# An antibody Fv against a rubrerythrin domain

The starting design was an antibody Fv set against the helices of a rubrerythrin diiron-binding domain-containing protein from Anaeromicrobium.

Target sequence: MKNEDILKDLLGTKTENQRMYNEFMIKSRNPELRKLFLDLRDDEMRYISELQQKIEKLEAKPNILSHVFSTRLNN

Starting design: VH: QVQLQQPGAELVQPGTSVRLSCKASGYTYTTDKIHWVKQRPGQGLEWIGEIFTFFGNTNYNEKFKTKATLTVDKSSSTAYMQLSSLTSEDSAVYYCTRSRVTLPRLDYWGQGTLVTVSA VL: DIQMTQSPASLSASVGETVTITCRASGNISIHLAWYQQKQGKSPQLLVYNAFFLRDGVPSRFSGSESGTQYSLKINSLQPEDFGSYYCQHDFNTPWTFGSGTKLELK

The predicted pose of the binder on its target:
Amino acid sequence: MKNEDILKDLLGTKTENQRMYNEFMIKSRNPELRKLFLDLRDDEMRYISELQQKIEKLEAKPNILSHVFSTRLNN
Amino acid sequence: QVQLQQPGAELVQPGTSVRLSCKASGYTYTTDKIHWVKQRPGQGLEWIGEIFTFFGNTNYNEKFKTKATLTVDKSSSTAYMQLSSLTSEDSAVYYCTRSRVTLPRLDYWGQGTLVTVSA
Amino acid sequence: DIQMTQSPASLSASVGETVTITCRASGNISIHLAWYQQKQGKSPQLLVYNAFFLRDGVPSRFSGSESGTQYSLKINSLQPEDFGSYYCQHDFNTPWTFGSGTKLELK
């Protein structure tokens, strides 16, 4: 598995986590737990952004990498 | 700016206990784990364990389960490690270091506490 | 538990040389590997995370790579400030474990 495929799988996992924390935040009635899930969601969003930027930098190199990126990212 | 503050040194007697502190500043103390790492002089790094600051739950390296006890005081943003039944084998530098729960890398380190166990 | 086998234990090199340090994981860690630098008398510092990514402020002469369960740190064109000890560490599951370290010394 190429390094880019591993990063895209990790991006998918972090995206799923962000959605899960957002849902837990919305459903939680305890203010302390809501704050925790908000903070976890925001942390995941930062990591997602970091991963996206690193994948884009790899995609800016020779064309071999760019076609793999376009088939995975647009889900 | 994220900082982890540790006292520089502790001189202790064999058979006693010591509690090391690690005070965090410069970030929200809810979504991180505090890890503790041992380094004997001229030796490598050993992971002792971690504590999730929000819930206080811990995971220990099996080697250190009976030696170390990790706790946290959220109101003061301070993590603690108690080392029990001290012997000369416990003389080392002990680092606290941080990971975010969602970002498991050890991104900030304290300066370490030198524990010296001597009669 | 996953163990990290780091080699070499020590390495002598001159300024300007290129060196490579390796770690092998005893099981699959799926790029959950970090590299740390420790200069004499100082705390370890994170250099590389997720096997490939440089922490902000780390010079581009450092690079990480992966082949199966083997991970490498390469330092191109060594500078005087690069001498010290290097450790790999996996963060795939608990317990986290470090490699035994590589002491990089001026020849």

Residues are numbered sequentially along each chain, not by an antibody scheme. Nothing here was measured: the structures were predicted, and every effect on binding was judged from a model's assessment of the interface.

The heavy chain lay along one helix, with F54 and F55 at the target's L36 and CDR-H3 reaching from target L40 to E50. Heavy-chain R100 and R105 formed salt bridges with target D43 and E50, respectively. The light chain covered target Y47, L51 and K54, and reached N3, I6 and L7 on the N-terminal helix.

## CDR-H1 and CDR-L2 along the target helix

The first variant, heavy-chain T31G, ranked far better than the start. The threonine had packed against target D39 and L40 and hydrogen-bonded to D43, whereas glycine only grazed the helix. The salt bridge from heavy-chain R105 to target E50 also disappeared. Lost contacts do not explain a gain, but the branched threonine may have fitted poorly so close to the helix. G31 was carried forward.

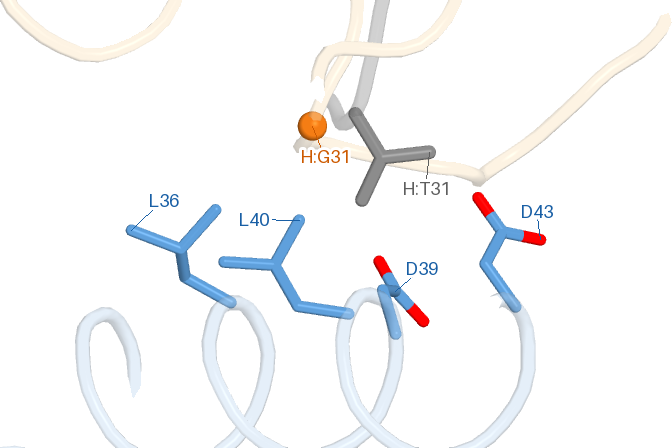
Heavy-chain T31G beside target L36, D39, L40 and D43, with the old side chain gray, the new one orange and target residues blue. Here and below, any dashes link polar atoms that lie close in one sampled model; the text goes by what most predictions agree on, which may be fewer bonds.

Light-chain F52D improved predicted binding and was also kept. The phenylalanine had rested on target N3, while the aspartate formed salt bridges with target K54 and K57. Two lysines one helical turn apart make a positive patch, which a carboxylate plausibly suited better than a ring. The pose adjusted too, restoring the bridge between heavy-chain R105 and target E50.

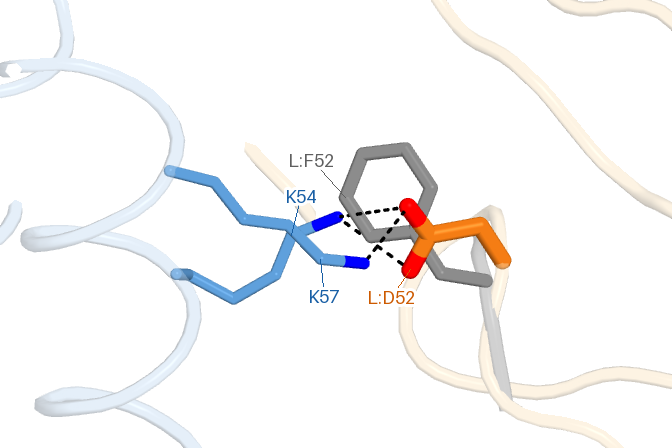
Light-chain F52D with target K54 and K57, the old binder overlaid on the new pose.

Heavy-chain G31S ranked about level with the best design so far, so glycine stayed. Serine recovered threonine's packing on target D39 and L40 and its hydrogen bond to D43, although heavy-chain Y29 and T30 lost contacts with D39. Since serine was tolerated, threonine's drawback was probably its extra methyl group rather than its hydroxyl.

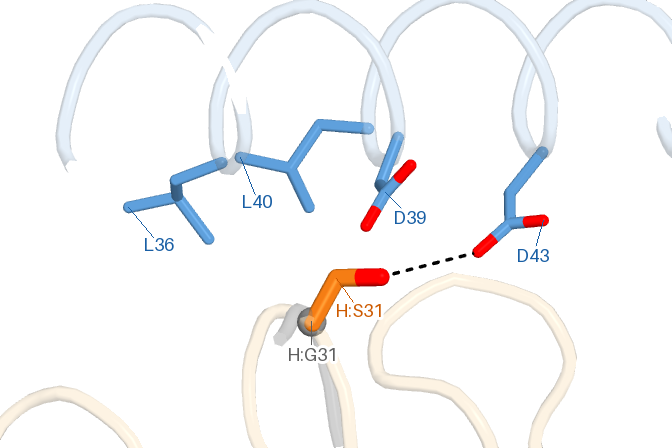
Heavy-chain G31S with target L36, D39, L40 and D43.

Light-chain N50Y left predicted binding unchanged and was not kept. The asparagine had made a hydrogen bond to target E50 and a backbone hydrogen bond with K54. Tyrosine instead packed against target L10 and Y47, apparently an even trade of polar contacts for nonpolar ones.

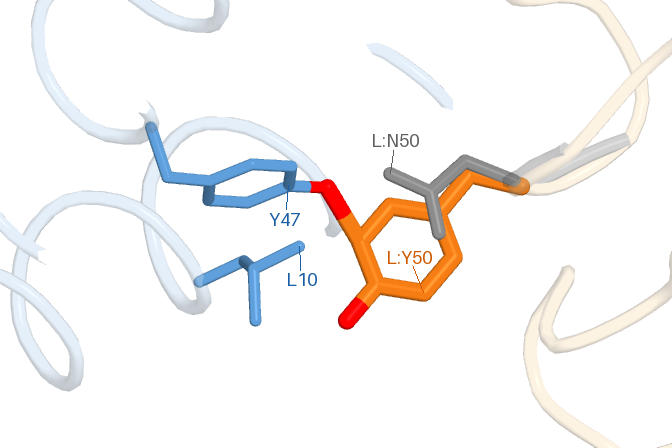
Light-chain N50Y with target L10 and Y47, the old binder overlaid on the new pose.

The calculation was indifferent to heavy-chain T28D, and threonine remained. Both residues only brushed target K35 and D39. An acid might have paired with that lysine, but no salt bridge formed.

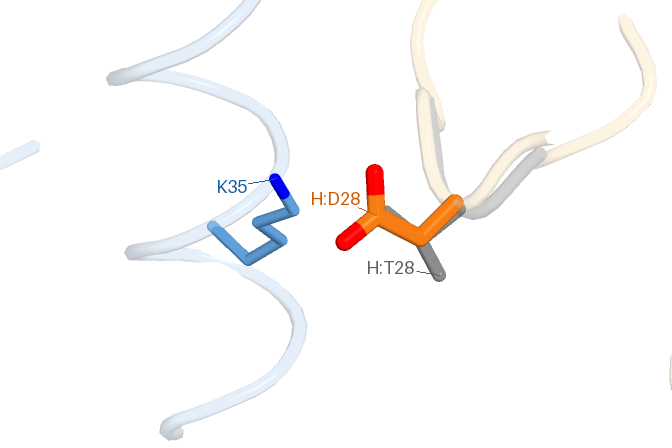
Heavy-chain T28D near target K35.

Heavy-chain Y29E also made no appreciable difference and was set aside. Tyrosine had packed on target D39 and D43 and hydrogen-bonded to D43, while glutamate kept only the packing on D39. The tyrosine's extra contacts therefore seemed dispensable.

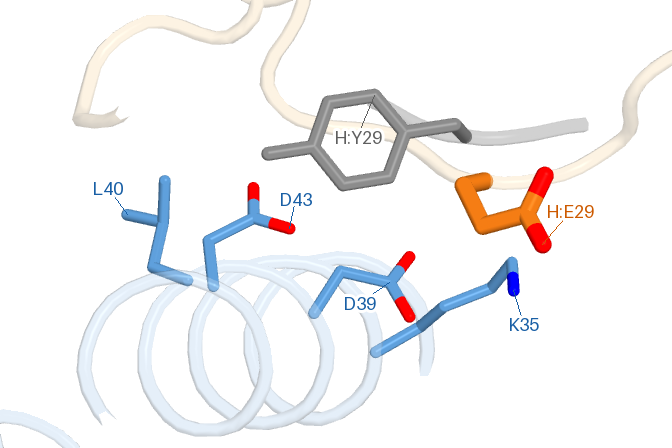
Heavy-chain Y29E with target K35, D39, L40 and D43.

## CDR-L1, CDR-H3 and the neighboring helices

With light-chain H32T, the ranking held steady and histidine was retained. Its hydrogen bond to target Y47 gave way to a glancing contact from the shorter threonine, suggesting that the bond contributed little.

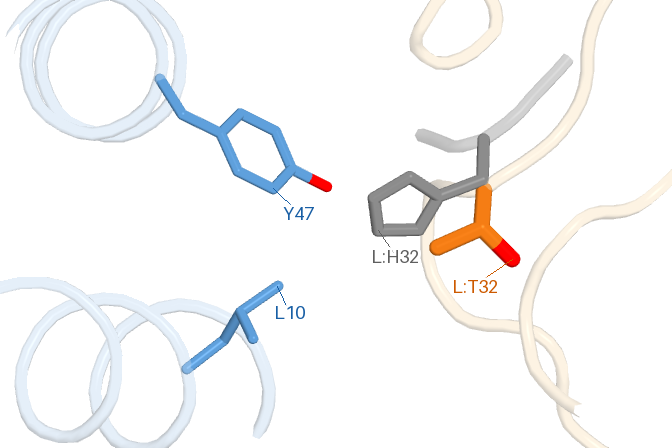
Light-chain H32T with target L10 and Y47.

The modelled interface improved with heavy-chain T102H and light-chain S30I, and both were carried forward. Heavy-chain T102 had packed only on target E44; histidine hydrogen-bonded to Y21 and packed against Y21, L40, D43 and E44. Its polar ring seemed well suited to this partly greasy, partly acidic site. Light-chain S30 had hardly reached target L7, whereas isoleucine packed on I6. Heavy-chain R100 also gained a salt bridge to target D39. Either substitution, or both, could have produced the gain.

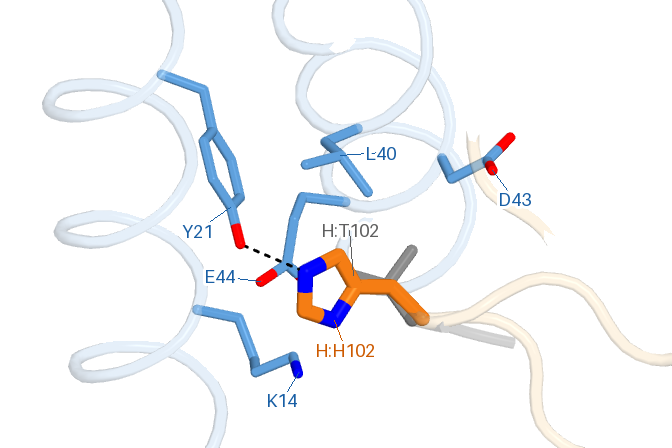
Heavy-chain T102H among target K14, Y21, L40, D43 and E44.

## The target's lysine pair and acidic stripe

Restoring phenylalanine with light-chain D52F ranked far worse, and the variant was discarded. The ring packed on target K54, but the salt bridges to K54 and K57 were gone. This single substitution reinforced the inference that the lysine pair called for a negative charge.

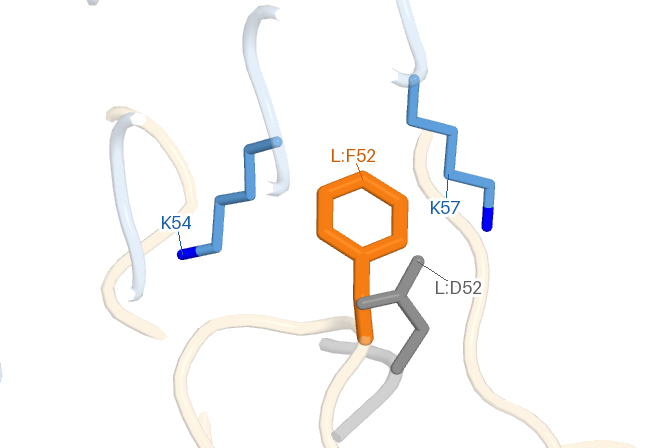
Light-chain D52F facing target K54 and K57.

Heavy-chain R105A with light-chain D52E reduced predicted binding, and neither was kept. Glutamate still bridged target K54 and K57. Alanine made no lasting contact, giving up the arginine's salt bridge to target E50 along with its unfavorable closeness to R46. The lost bridge was a plausible cause, though the longer acid may also have fitted less well.

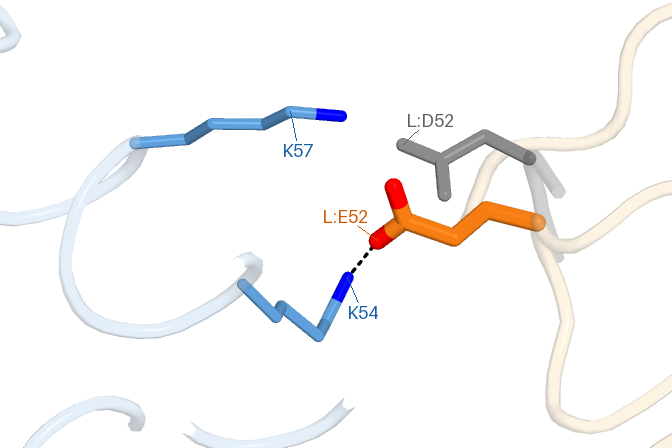
Light-chain D52E with target K54 and K57.

Light-chain D52Y was strongly disfavored by the calculation, so aspartate stayed. Tyrosine packed on target K54 and hydrogen-bonded to it, but a neutral hydroxyl apparently could not replace two salt bridges.

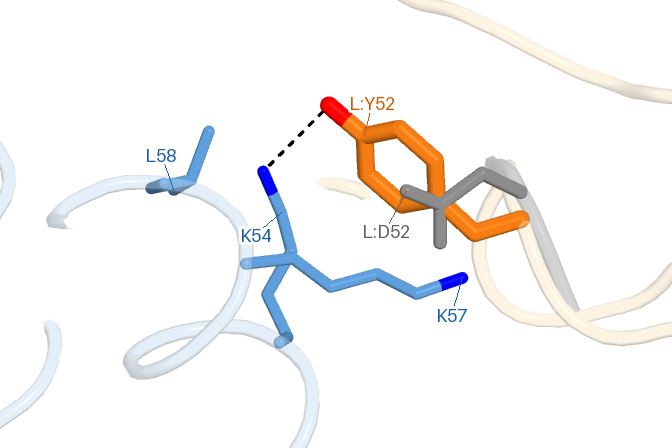
Light-chain D52Y with target K54, K57 and L58.

Heavy-chain G31S, now in the design containing H102, again left the ranking essentially unmoved and was not adopted. Where glycine had skimmed the helix, serine packed on target D39 and L40 and hydrogen-bonded to D43. Added contacts did not necessarily mean better predicted binding.

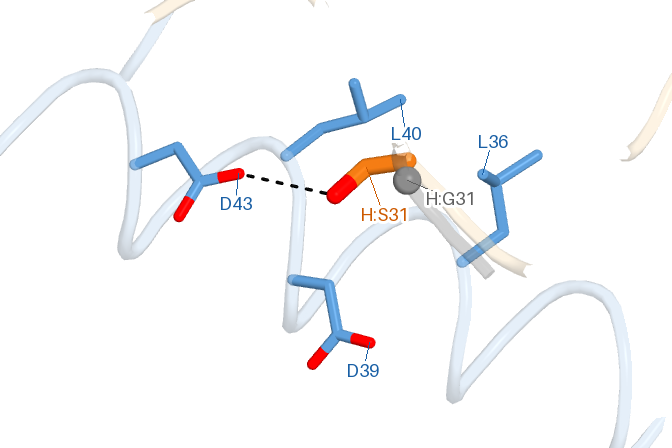
Heavy-chain G31S beside target L36, D39, L40 and D43.

The modelled interface deteriorated sharply with heavy-chain F54A/R100N/H102R and light-chain I30T, and all were dropped. Heavy-chain A54 kept contact with target L36 but lost the ring's packing on E32 and L33. Heavy-chain N100 replaced salt bridges to target D39 and D43 with a hydrogen bond to D43. Heavy-chain R102 still hydrogen-bonded to target Y21 and gained a salt bridge to E44, but lay near the like charge of K14. Light-chain T30 still packed on target I6. Lost packing, lost charge pairing and new repulsion were all possible causes.

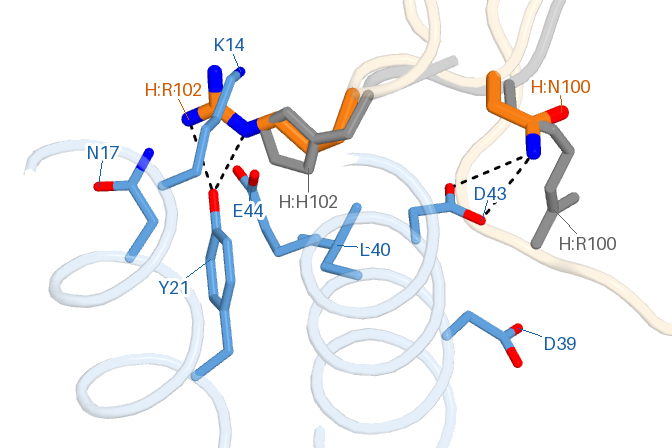
Heavy-chain H102R and R100N with target K14, N17, Y21, D39, L40, D43 and E44.

Heavy-chain T28S/G31N/H102S with light-chain H32Y ranked worse and was not retained. Heavy-chain S28 nearly lost touch with target K35, while N31 added hydrogen bonds to D43 and the backbone of D39. Heavy-chain S102 hydrogen-bonded to target E44 but no longer reached Y21 or L40. Light-chain Y32 preserved histidine's contacts with target Y47 and added packing on L10. Shrinking heavy-chain residue 102 or crowding position 31 may have hurt, but neither was isolated.

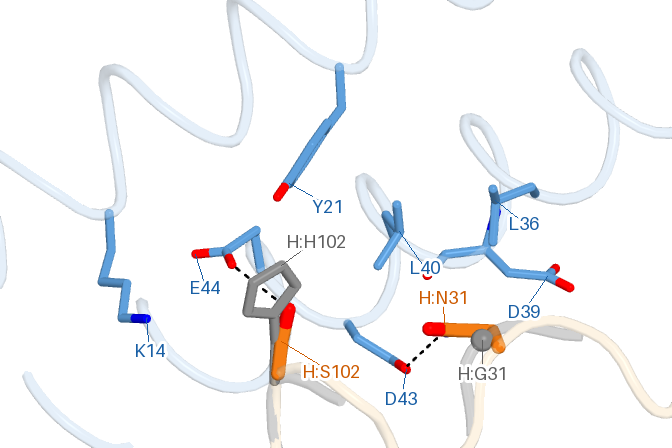
Heavy-chain H102S and G31N with target K14, Y21, L36, D39, L40, D43 and E44.

## Around target Y47 and E50

Predicted binding was unchanged by heavy-chain G31S with light-chain N50Y, and the best design so far stood. Serine made its usual contacts with target D39, L40 and D43. This time tyrosine kept asparagine's hydrogen bonding with target E50 and K54 while packing on Y47 and E50. However, light-chain H32 stopped packing on target Y47 and heavy-chain R100 lost its bridge to D39, perhaps offsetting the additions.

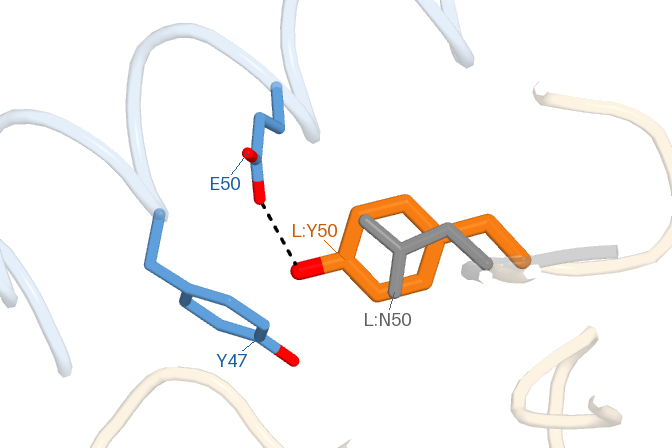
Light-chain N50Y with target Y47 and E50.

Heavy-chain G31S with light-chain H32D/Y49L/N50Y was favored by the calculation, and all four were carried forward. Heavy-chain S31 and light-chain Y50 made the same contacts as in the preceding variant. Light-chain D32 gave up histidine's hold on target Y47 and had no stable target partner, while L49, like the tyrosine before it, only grazed E50. Because the serine and tyrosine together had been neutral, the gain appeared to require H32D, Y49L or both. Their contacts did not explain it, though smaller neighbors might have let light-chain Y50 settle more comfortably.

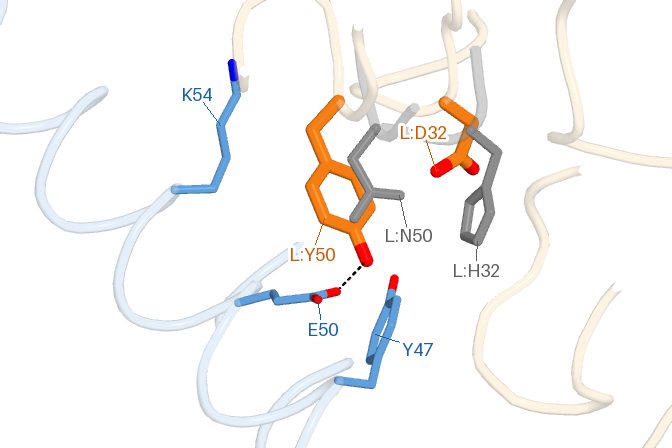
Light-chain N50Y and H32D with target Y47, E50 and K54.

Heavy-chain F54W/L103W with light-chain D52E/F53R ranked far below the best design so far and was discarded. Heavy-chain W54 touched the same target residues as phenylalanine, and W103 added E50 to leucine's contacts with target D43, R46 and Y47. Light-chain E52 bridged target K57 but no longer K54, and R53 traded packing on Q53 and K54 for a salt bridge to E50. Heavy-chain S31 also lost its hydrogen bond to target D43. The added bulk or the looser hold on target K54 could have been responsible.

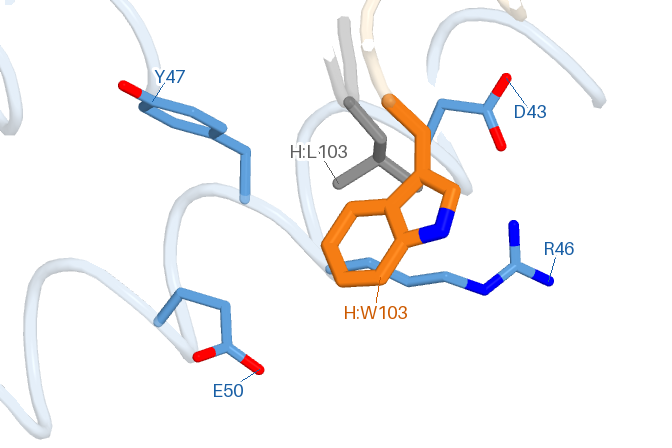
Heavy-chain L103W with target D43, R46, Y47 and E50.

Heavy-chain L103E with light-chain Y50N greatly reduced predicted binding, and neither was kept. Glutamate formed a salt bridge with target R46, but sat close to the acids D43 and E50 and lost leucine's packing on Y47. Asparagine preserved the hydrogen bonding with target E50 and K54 but also let go of Y47. Charge repulsion and the loss of packing on that ring probably outweighed the new bridge, although the two substitutions could not be separated.

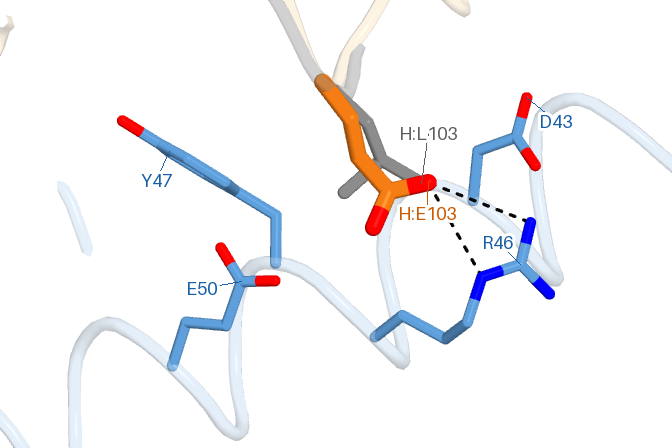
Heavy-chain L103E with target D43, R46, Y47 and E50.

## The whole interface

The best design overall carried heavy-chain T31S/T102H and light-chain S30I/H32D/Y49L/N50Y/F52D. It ranked far better than the start, and its interface was predicted with confidence.

Final design: VH: QVQLQQPGAELVQPGTSVRLSCKASGYTYTSDKIHWVKQRPGQGLEWIGEIFTFFGNTNYNEKFKTKATLTVDKSSSTAYMQLSSLTSEDSAVYYCTRSRVHLPRLDYWGQGTLVTVSA VL: DIQMTQSPASLSASVGETVTITCRASGNIIIDLAWYQQKQGKSPQLLVLYADFLRDGVPSRFSGSESGTQYSLKINSLQPEDFGSYYCQHDFNTPWTFGSGTKLELK

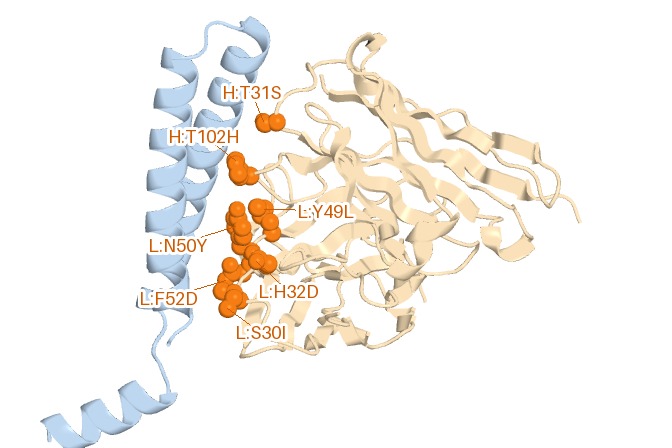
The final complex, with the target pale blue, the binder pale orange and side chains that differ from the start shown as orange spheres.

The predictions most clearly favored an acid at light-chain 52, facing target K54 and K57, with aspartate the best supported. They also favored a small, unbranched residue, glycine or serine, at heavy-chain 31 against target D39 and L40.

With less certainty, since the evidence came largely from combined substitutions, they favored arginines at heavy-chain 100 and 105 for target D39, D43 and E50, and histidine at heavy-chain 102 between target Y21 and E44. The preferred packing came from heavy-chain F54 on target L33 and L36, light-chain I30 on the N-terminal helix, and heavy-chain L103 and light-chain Y50 on target Y47, the latter accompanied by light-chain D32 and L49.

The calculation argued against aromatic residues at light-chain 52 and threonine at heavy-chain 31. More tentatively, it disfavored charges that gained one partner while approaching a like charge, as with heavy-chain R102 near target K14 and heavy-chain E103 between target D43 and E50.